Biochemist: The target is a DUF177 domain-containing protein from a Flavobacteriales bacterium.

Target sequence: MVKFKDFEIQFSTLKLGSHKFSFDIEDSFFKLFDFSEIEKANIRATITLVKKTTLLQLNFSMNGYLTLACDRCTEDFQQEINQHFELIVKFSDILENIESDEILILSSKEHTLSLARYIYEFSHLSLPHKRTHQSIDECNPEMLEHINQMGLTKNINETIDPRWENLKQLKTK

Starting minibinder: DDWAEADEIYRDQLDRLFRMQKEALARSSGSGVRAAIRRRYGEAVAATFRLRREVRIIIAEEELRQQ

Structural biologist: All structures and outcomes here are computed, not measured, with each effect drawn from comparing predicted interfaces.

Biochemist: The starting binder has no reliable placement, so its contacts are unknown. Evaluate the effect on affinity of F18V in its first helix with L51I in its second.

Structural biologist: No discernible effect is predicted. Both positions stay hydrophobic, and the placement remains uncertain. The starting design stays our baseline.

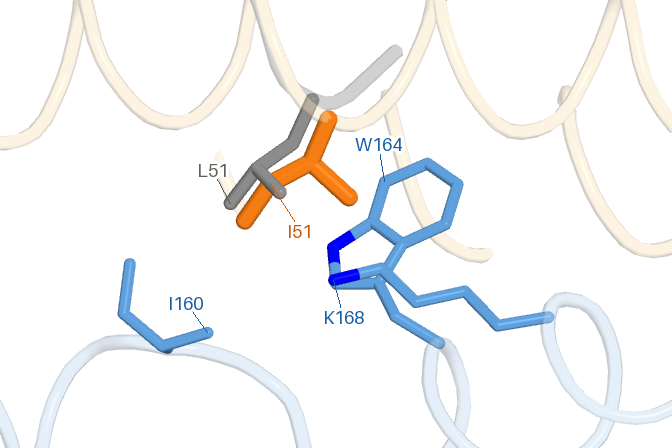
Binder mutation L51I, with the old side chain gray, the new one orange, and target I160, W164 and K168 blue. These views use one predicted model apiece and draw its polar contacts as dashes; the text follows the consensus of the predictions, so the two can differ.

Biochemist: Say we engineered G30S into the binder's loop and R39E into helix 2, again without known contacts. Gain, loss, or no real change?

Structural biologist: A predicted gain, and the binder now has a credible pose. E39 rests against target H129, while S30 has no stable partner. The charge reversal may suit the basic stretch around target K130 and R131, or serine may restrain the loop; I can't separate the two. Both enter the baseline.

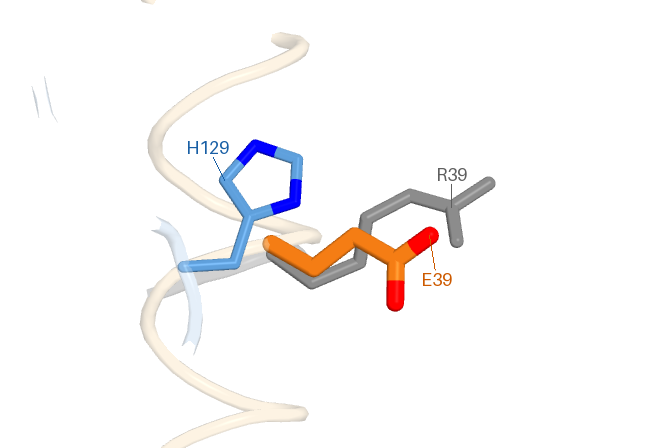
R39E beside target H129, with the old binder laid onto the new pose.

Biochemist: Binder E62, late in helix 2, grazes target L170 and K171. Tighter or looser binding after E62D?

Structural biologist: Neither, really, in the prediction. D62 meets target L170, and other contacts shift, including a new hydrogen bond from binder R56 to the backbone of target I105. Shortening this peripheral acid seems to matter little. We keep E62.

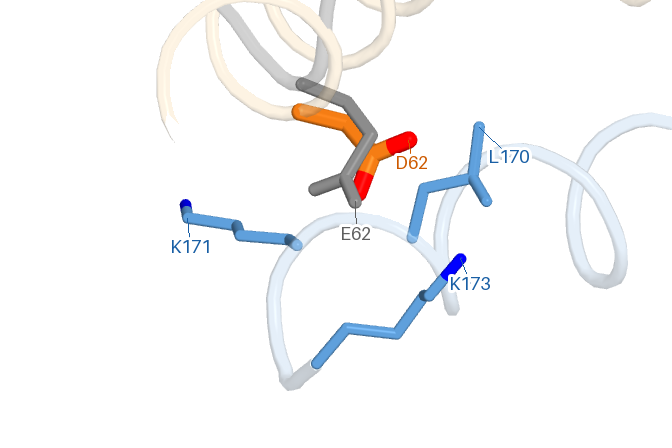
E62D with target L170, K171 and K173.

Biochemist: Binder D2, at the start of helix 1, lies against target L167 and L170. Would you expect D2L to help engagement?

Structural biologist: Yes, it should help. L2 contacts only L170 of that pair, but a nonpolar side chain probably suits this leucine surface better than a carboxylate, which prefers water. D2L is carried forward.

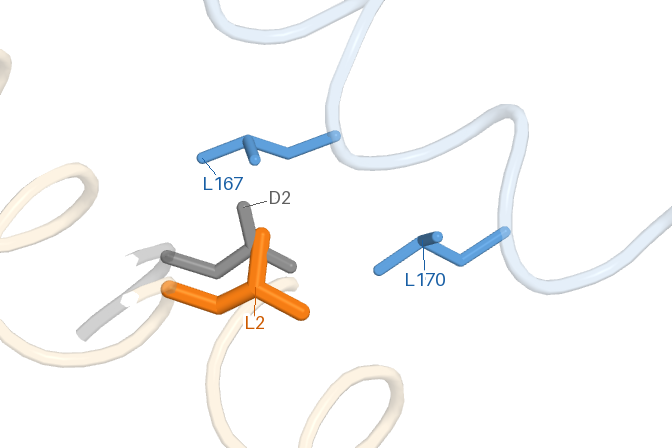
D2L with target L167 and L170.

Biochemist: Binder I58, in helix 2, touches target K168, L170 and K171. Evaluate the effect of I58Q.

Structural biologist: No discernible effect on predicted affinity. Q58 retains only target K168, and binder L17 and F18 each lose a contact too. The broader packing of isoleucine appears dispensable, but the baseline is unchanged.

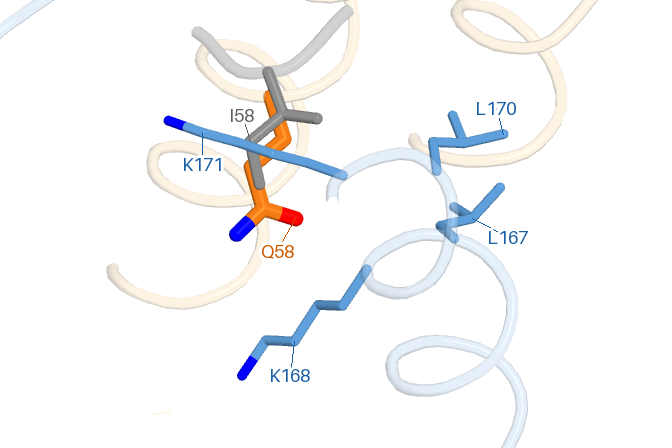
I58Q with target L167, K168, L170 and K171.

Biochemist: Binder loop residue S29 touches target I147 and N148 and hydrogen-bonds to the backbone of N148 and Q149. Binder V33 brushes target M150 and L152. Say we introduced S29T and V33I: gain, loss, or no real change?

Structural biologist: No real change is predicted. T29 has no lasting contact, while I33 settles against target M143 and I147. New hydrophobic packing may offset the lost hydrogen bonds. Neither mutation is kept.

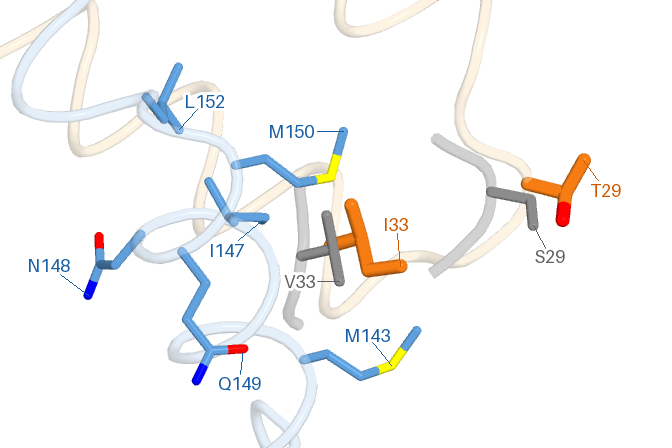
V33I and S29T with target M143, I147, N148, Q149, M150 and L152.

Biochemist: Binder Q21, in helix 1, hydrogen-bonds to target E37, and Y41, in helix 2, leans on target I156. Tighter or looser after Q21H with Y41M?

Structural biologist: Much looser, by prediction, and the binder can no longer be placed reliably. Histidine may not reproduce glutamine's hydrogen bond, and methionine lacks tyrosine's rigid ring. Either could be responsible, and both are dropped.

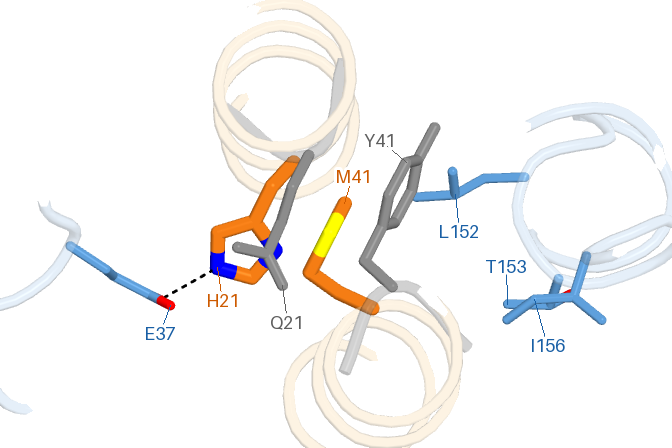
Q21H and Y41M with target E37, L152, T153 and I156.

Biochemist: Binder S31, at the start of helix 2, touches target D71. Would you expect S31L to help?

Structural biologist: Yes, it should help greatly. L31 keeps that contact and also reaches target R72 and T132. These are polar residues, but their side chains have nonpolar carbons, which leucine is probably long enough to cover. This variant becomes the baseline.

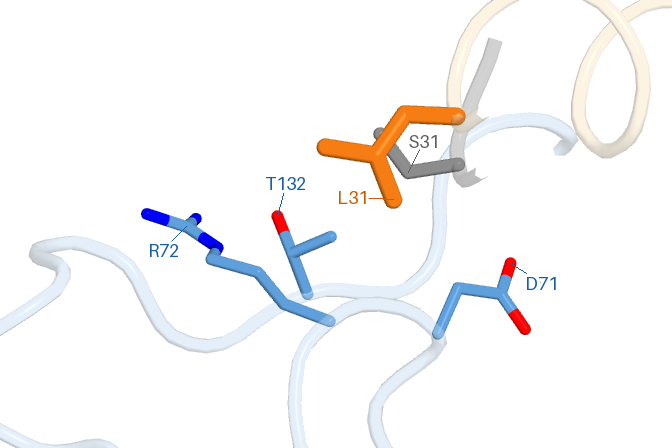
S31L with target D71, R72 and T132.

Biochemist: Binder R40, in helix 2, sits against target I156. How does R40F affect affinity?

Structural biologist: Computed affinity hardly moves. F40 spreads across target L152, I156 and T159, but binder L17 and M20 lose their hold on T159. It looks like one set of contacts traded for another, and R40 stays.

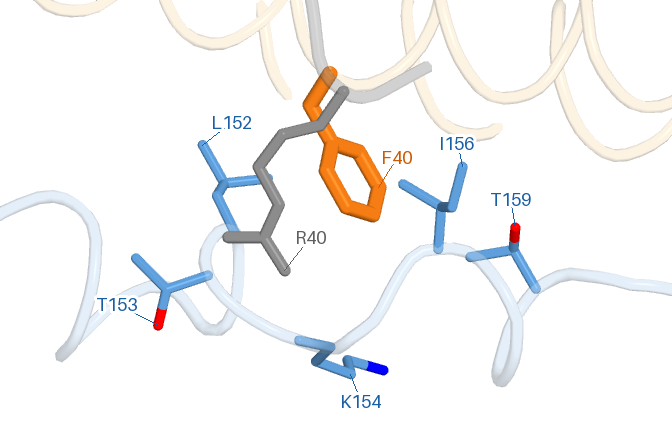
R40F with target L152, I156 and T159.

Biochemist: Binder I9, in helix 1, nestles among target D161, R163, W164 and L167, while I37, in helix 2, has no consistent target partner. Gain, loss, or no real change from I9Q with I37Y?

Structural biologist: A large predicted loss, leaving no trustworthy pose. A polar amide may fit poorly beside the target's tryptophan and leucine, though a bulky tyrosine could also disturb the binder's own packing. Both isoleucines remain.

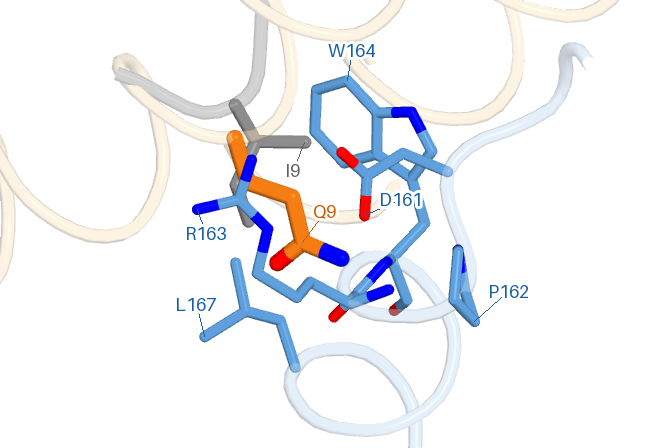
I9Q laid onto the earlier pose, with target D161, R163, W164 and L167.

Biochemist: Binder Y10 hydrogen-bonds to target E121 and touches W164. Binder S29 now only skims target H146 and N148. Binder R38 forms salt bridges with target E37 and D71 and lies along H129 and R131. Tighter or looser after Y10R, S29N and R38L?

Structural biologist: Far looser is the expectation, with no dependable placement. Removing the tyrosine's contacts or the arginine's salt bridges could each explain it, but this variant can't apportion the damage. The baseline stands.

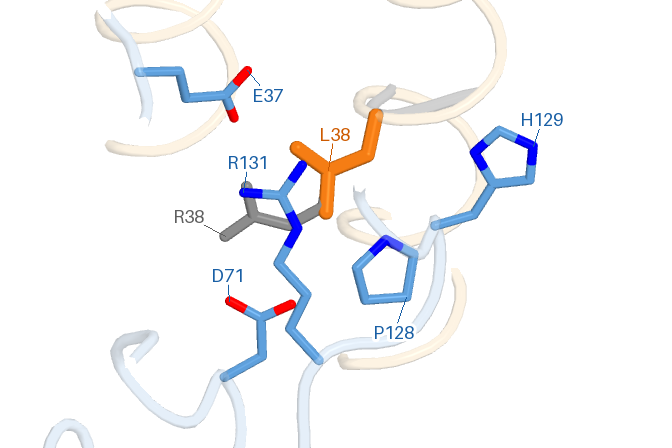
R38L laid onto the earlier pose, with target E37, D71, H129 and R131.

Biochemist: Binder R27, in helix 1, touches target M150, and R52, in helix 2, lies against the like-charged target R117. Would you expect R27N with R52Y to help?

Structural biologist: No, it should hinder engagement. Y52 contacts target R117 and W164 without the charge repulsion, but N27 has no steady partner, and binder L17 loses target T159. Those losses may outweigh any relief, and neither mutation stays.

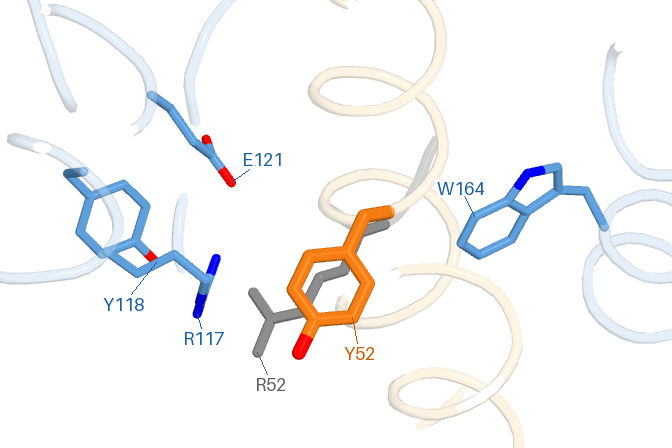
R52Y with target R117, Y118, E121 and W164.

Biochemist: Binder D15, in helix 1, rests on target F35. Evaluate the effect of D15R.

Structural biologist: Predicted affinity decreases. R15 still touches target F35, so the contacts don't explain the result. We keep aspartate.

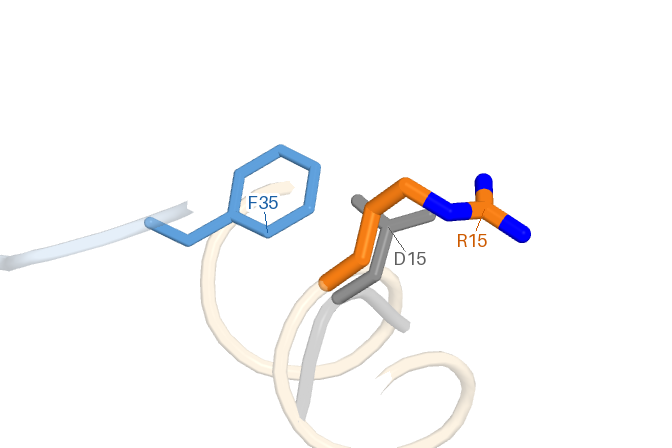
D15R with target F35.

Biochemist: Say we made Y10H alone, where the binder's helix 1 tyrosine hydrogen-bonds to target E121 and touches W164. Gain, loss, or no real change?

Structural biologist: A large loss in modelled binding. H10 still meets target W164, but the bond to E121 is gone. Histidine is probably too short to stand in for the tyrosine hydroxyl, suggesting that a ring alone isn't enough here. Y10 stays.

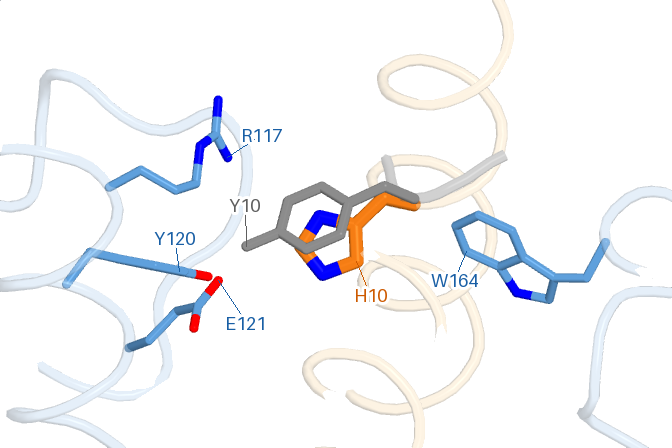
Y10H with target R117, Y120, E121 and W164.

Biochemist: Binder E5 touches target L167, binder L51 lies on target W164, and binder R56 just reaches target I105. Tighter or looser after E5D, L51Q and R56D?

Structural biologist: Tighter, as predicted. D5 only grazes target L167, but Q51 adds a hydrogen bond to target W164 while still packing against it, and D56 forms a salt bridge with target R117. Binder Y10, R11 and F18 pick up contacts too. The new polar pairings are plausible causes, though neither is isolated. All three mutations join the baseline.

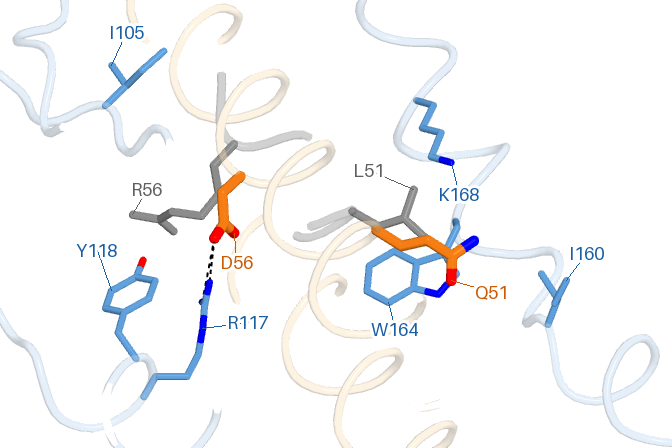
L51Q and R56D with target I105, R117 and W164.

Biochemist: Binder L31 covers target D71, R72 and T132; binder I58 meets target K168, L170 and K171; and binder L64 touches target S92. Would you expect L31R, I58L and L64A to help?

Structural biologist: No, they should hinder engagement. R31 retains only target R72, putting two positive charges together. L58 keeps only target K168, and A64 still reaches target S92. I suspect position 31, since similar trimming at 58 was tolerated before, but that is an inference. None is kept.

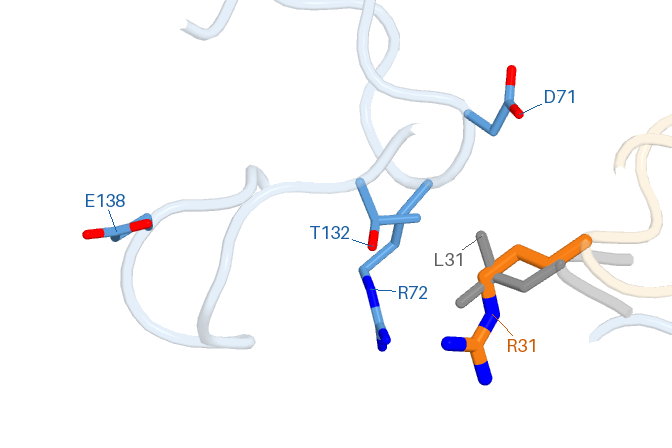
L31R with target D71, R72, T132 and E138.

Biochemist: Binder R11 forms a salt bridge with target D34, binder V33 now contacts target M143 and I147, and binder I58 has the same partners as before. Evaluate R11E, V33F and I58V together.

Structural biologist: No discernible effect on computed affinity. E11 touches target F35 and sits near the like-charged D34, F33 keeps target I147, and V58 keeps target K168 and L170. The salt bridge seems expendable, unless another mutation compensates. The baseline holds.

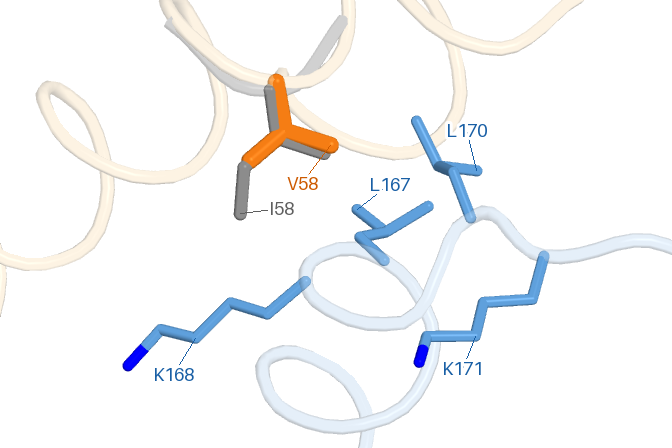
I58V with target L167, K168, L170 and K171.

Biochemist: Say we combined R38L and I58F, replacing the binder arginine that bridges target E37 and D71 and the isoleucine against target K168, L170 and K171. Gain, loss, or no real change?

Structural biologist: A large predicted loss. L38 touches only target R131, F58 only target K168, and helix 1 loses contacts with target T159 and D161. Both variants containing R38L fare very poorly, which points to the salt bridges, though neither tests it alone. We retain R38 and I58.

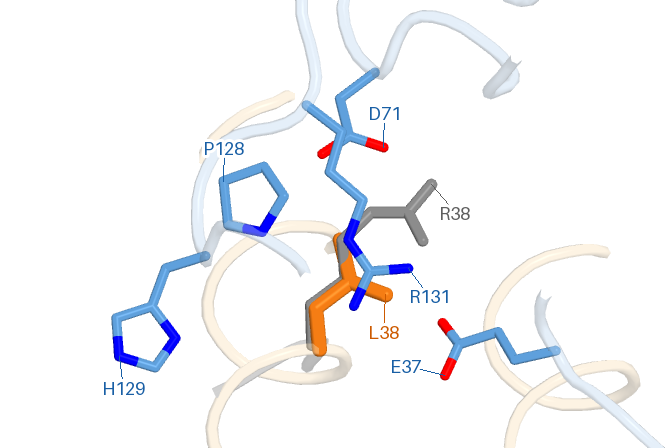
R38L with target E37, D71, P128, H129 and R131.

Biochemist: Binder F49, in helix 2, sits among target Y120, E121, H124 and L125. Tighter or looser after F49V?

Structural biologist: Much looser, according to the prediction. V49 reaches only target E121. Valine is probably too small to cover the helical surface that the phenyl ring spans, and a new salt bridge from binder R16 to target D161 doesn't make up for it. F49 stays.

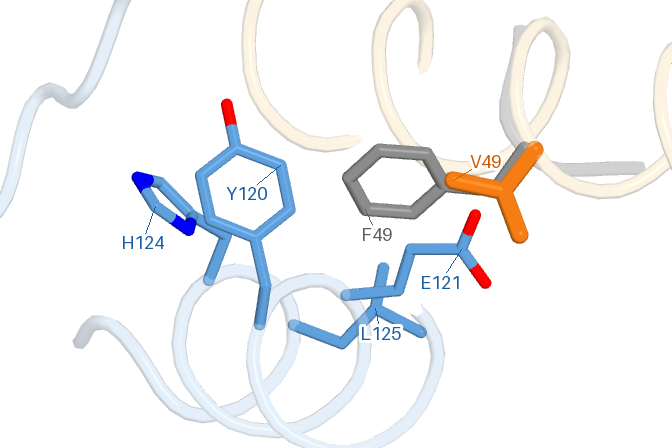
F49V with target Y120, E121, H124 and L125.

Biochemist: Which design comes out best overall?

Structural biologist: The one carrying D2L, E5D, G30S, S31L, R39E, L51Q and R56D, which the predictions rank far above the start.

Its sequence is: DLWADADEIYRDQLDRLFRMQKEALARSSSLGVRAAIRERYGEAVAATFRQRREVDIIIAEEELRQQ

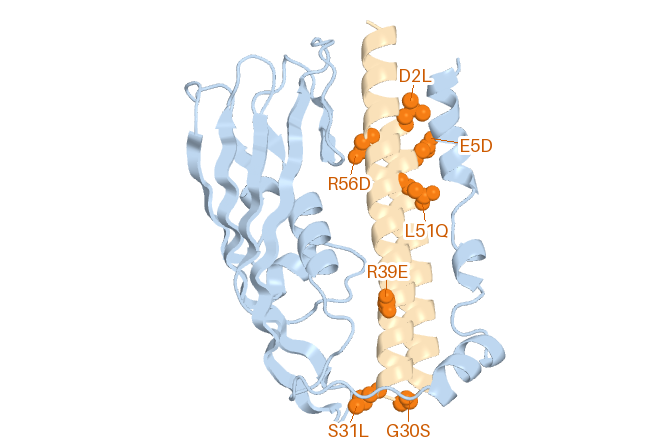
The whole final complex, with the target pale blue, the binder pale orange, and side chains that differ from the start as orange spheres.

Biochemist: So what does this target want from a binder?

Structural biologist: The predictions favor a large aromatic at binder position 49, against target Y120, H124 and L125, and a tyrosine at 10 that can hydrogen-bond to target E121. They favor leucine at 31, across target D71, R72 and T132, and at 2, beside target L170. Single mutations support each of these, as well as aspartate over arginine at 15.

With less certainty, because the mutations came in groups, they favor arginine at 38 between target E37 and D71, a hydrophobic residue at 9 near target W164 and L167, and retaining binder Q21 and Y41. The same caution covers glutamate at 39 by target H129, glutamine at 51 for target W164, and aspartate at 56 opposite target R117.

Binder positions 33, 40, 58 and 62 appear more forgiving. The changes to avoid, on these predictions, are shrinking the aromatics at 10 and 49, removing the positive charge at 38, and placing one at 31 beside target R72.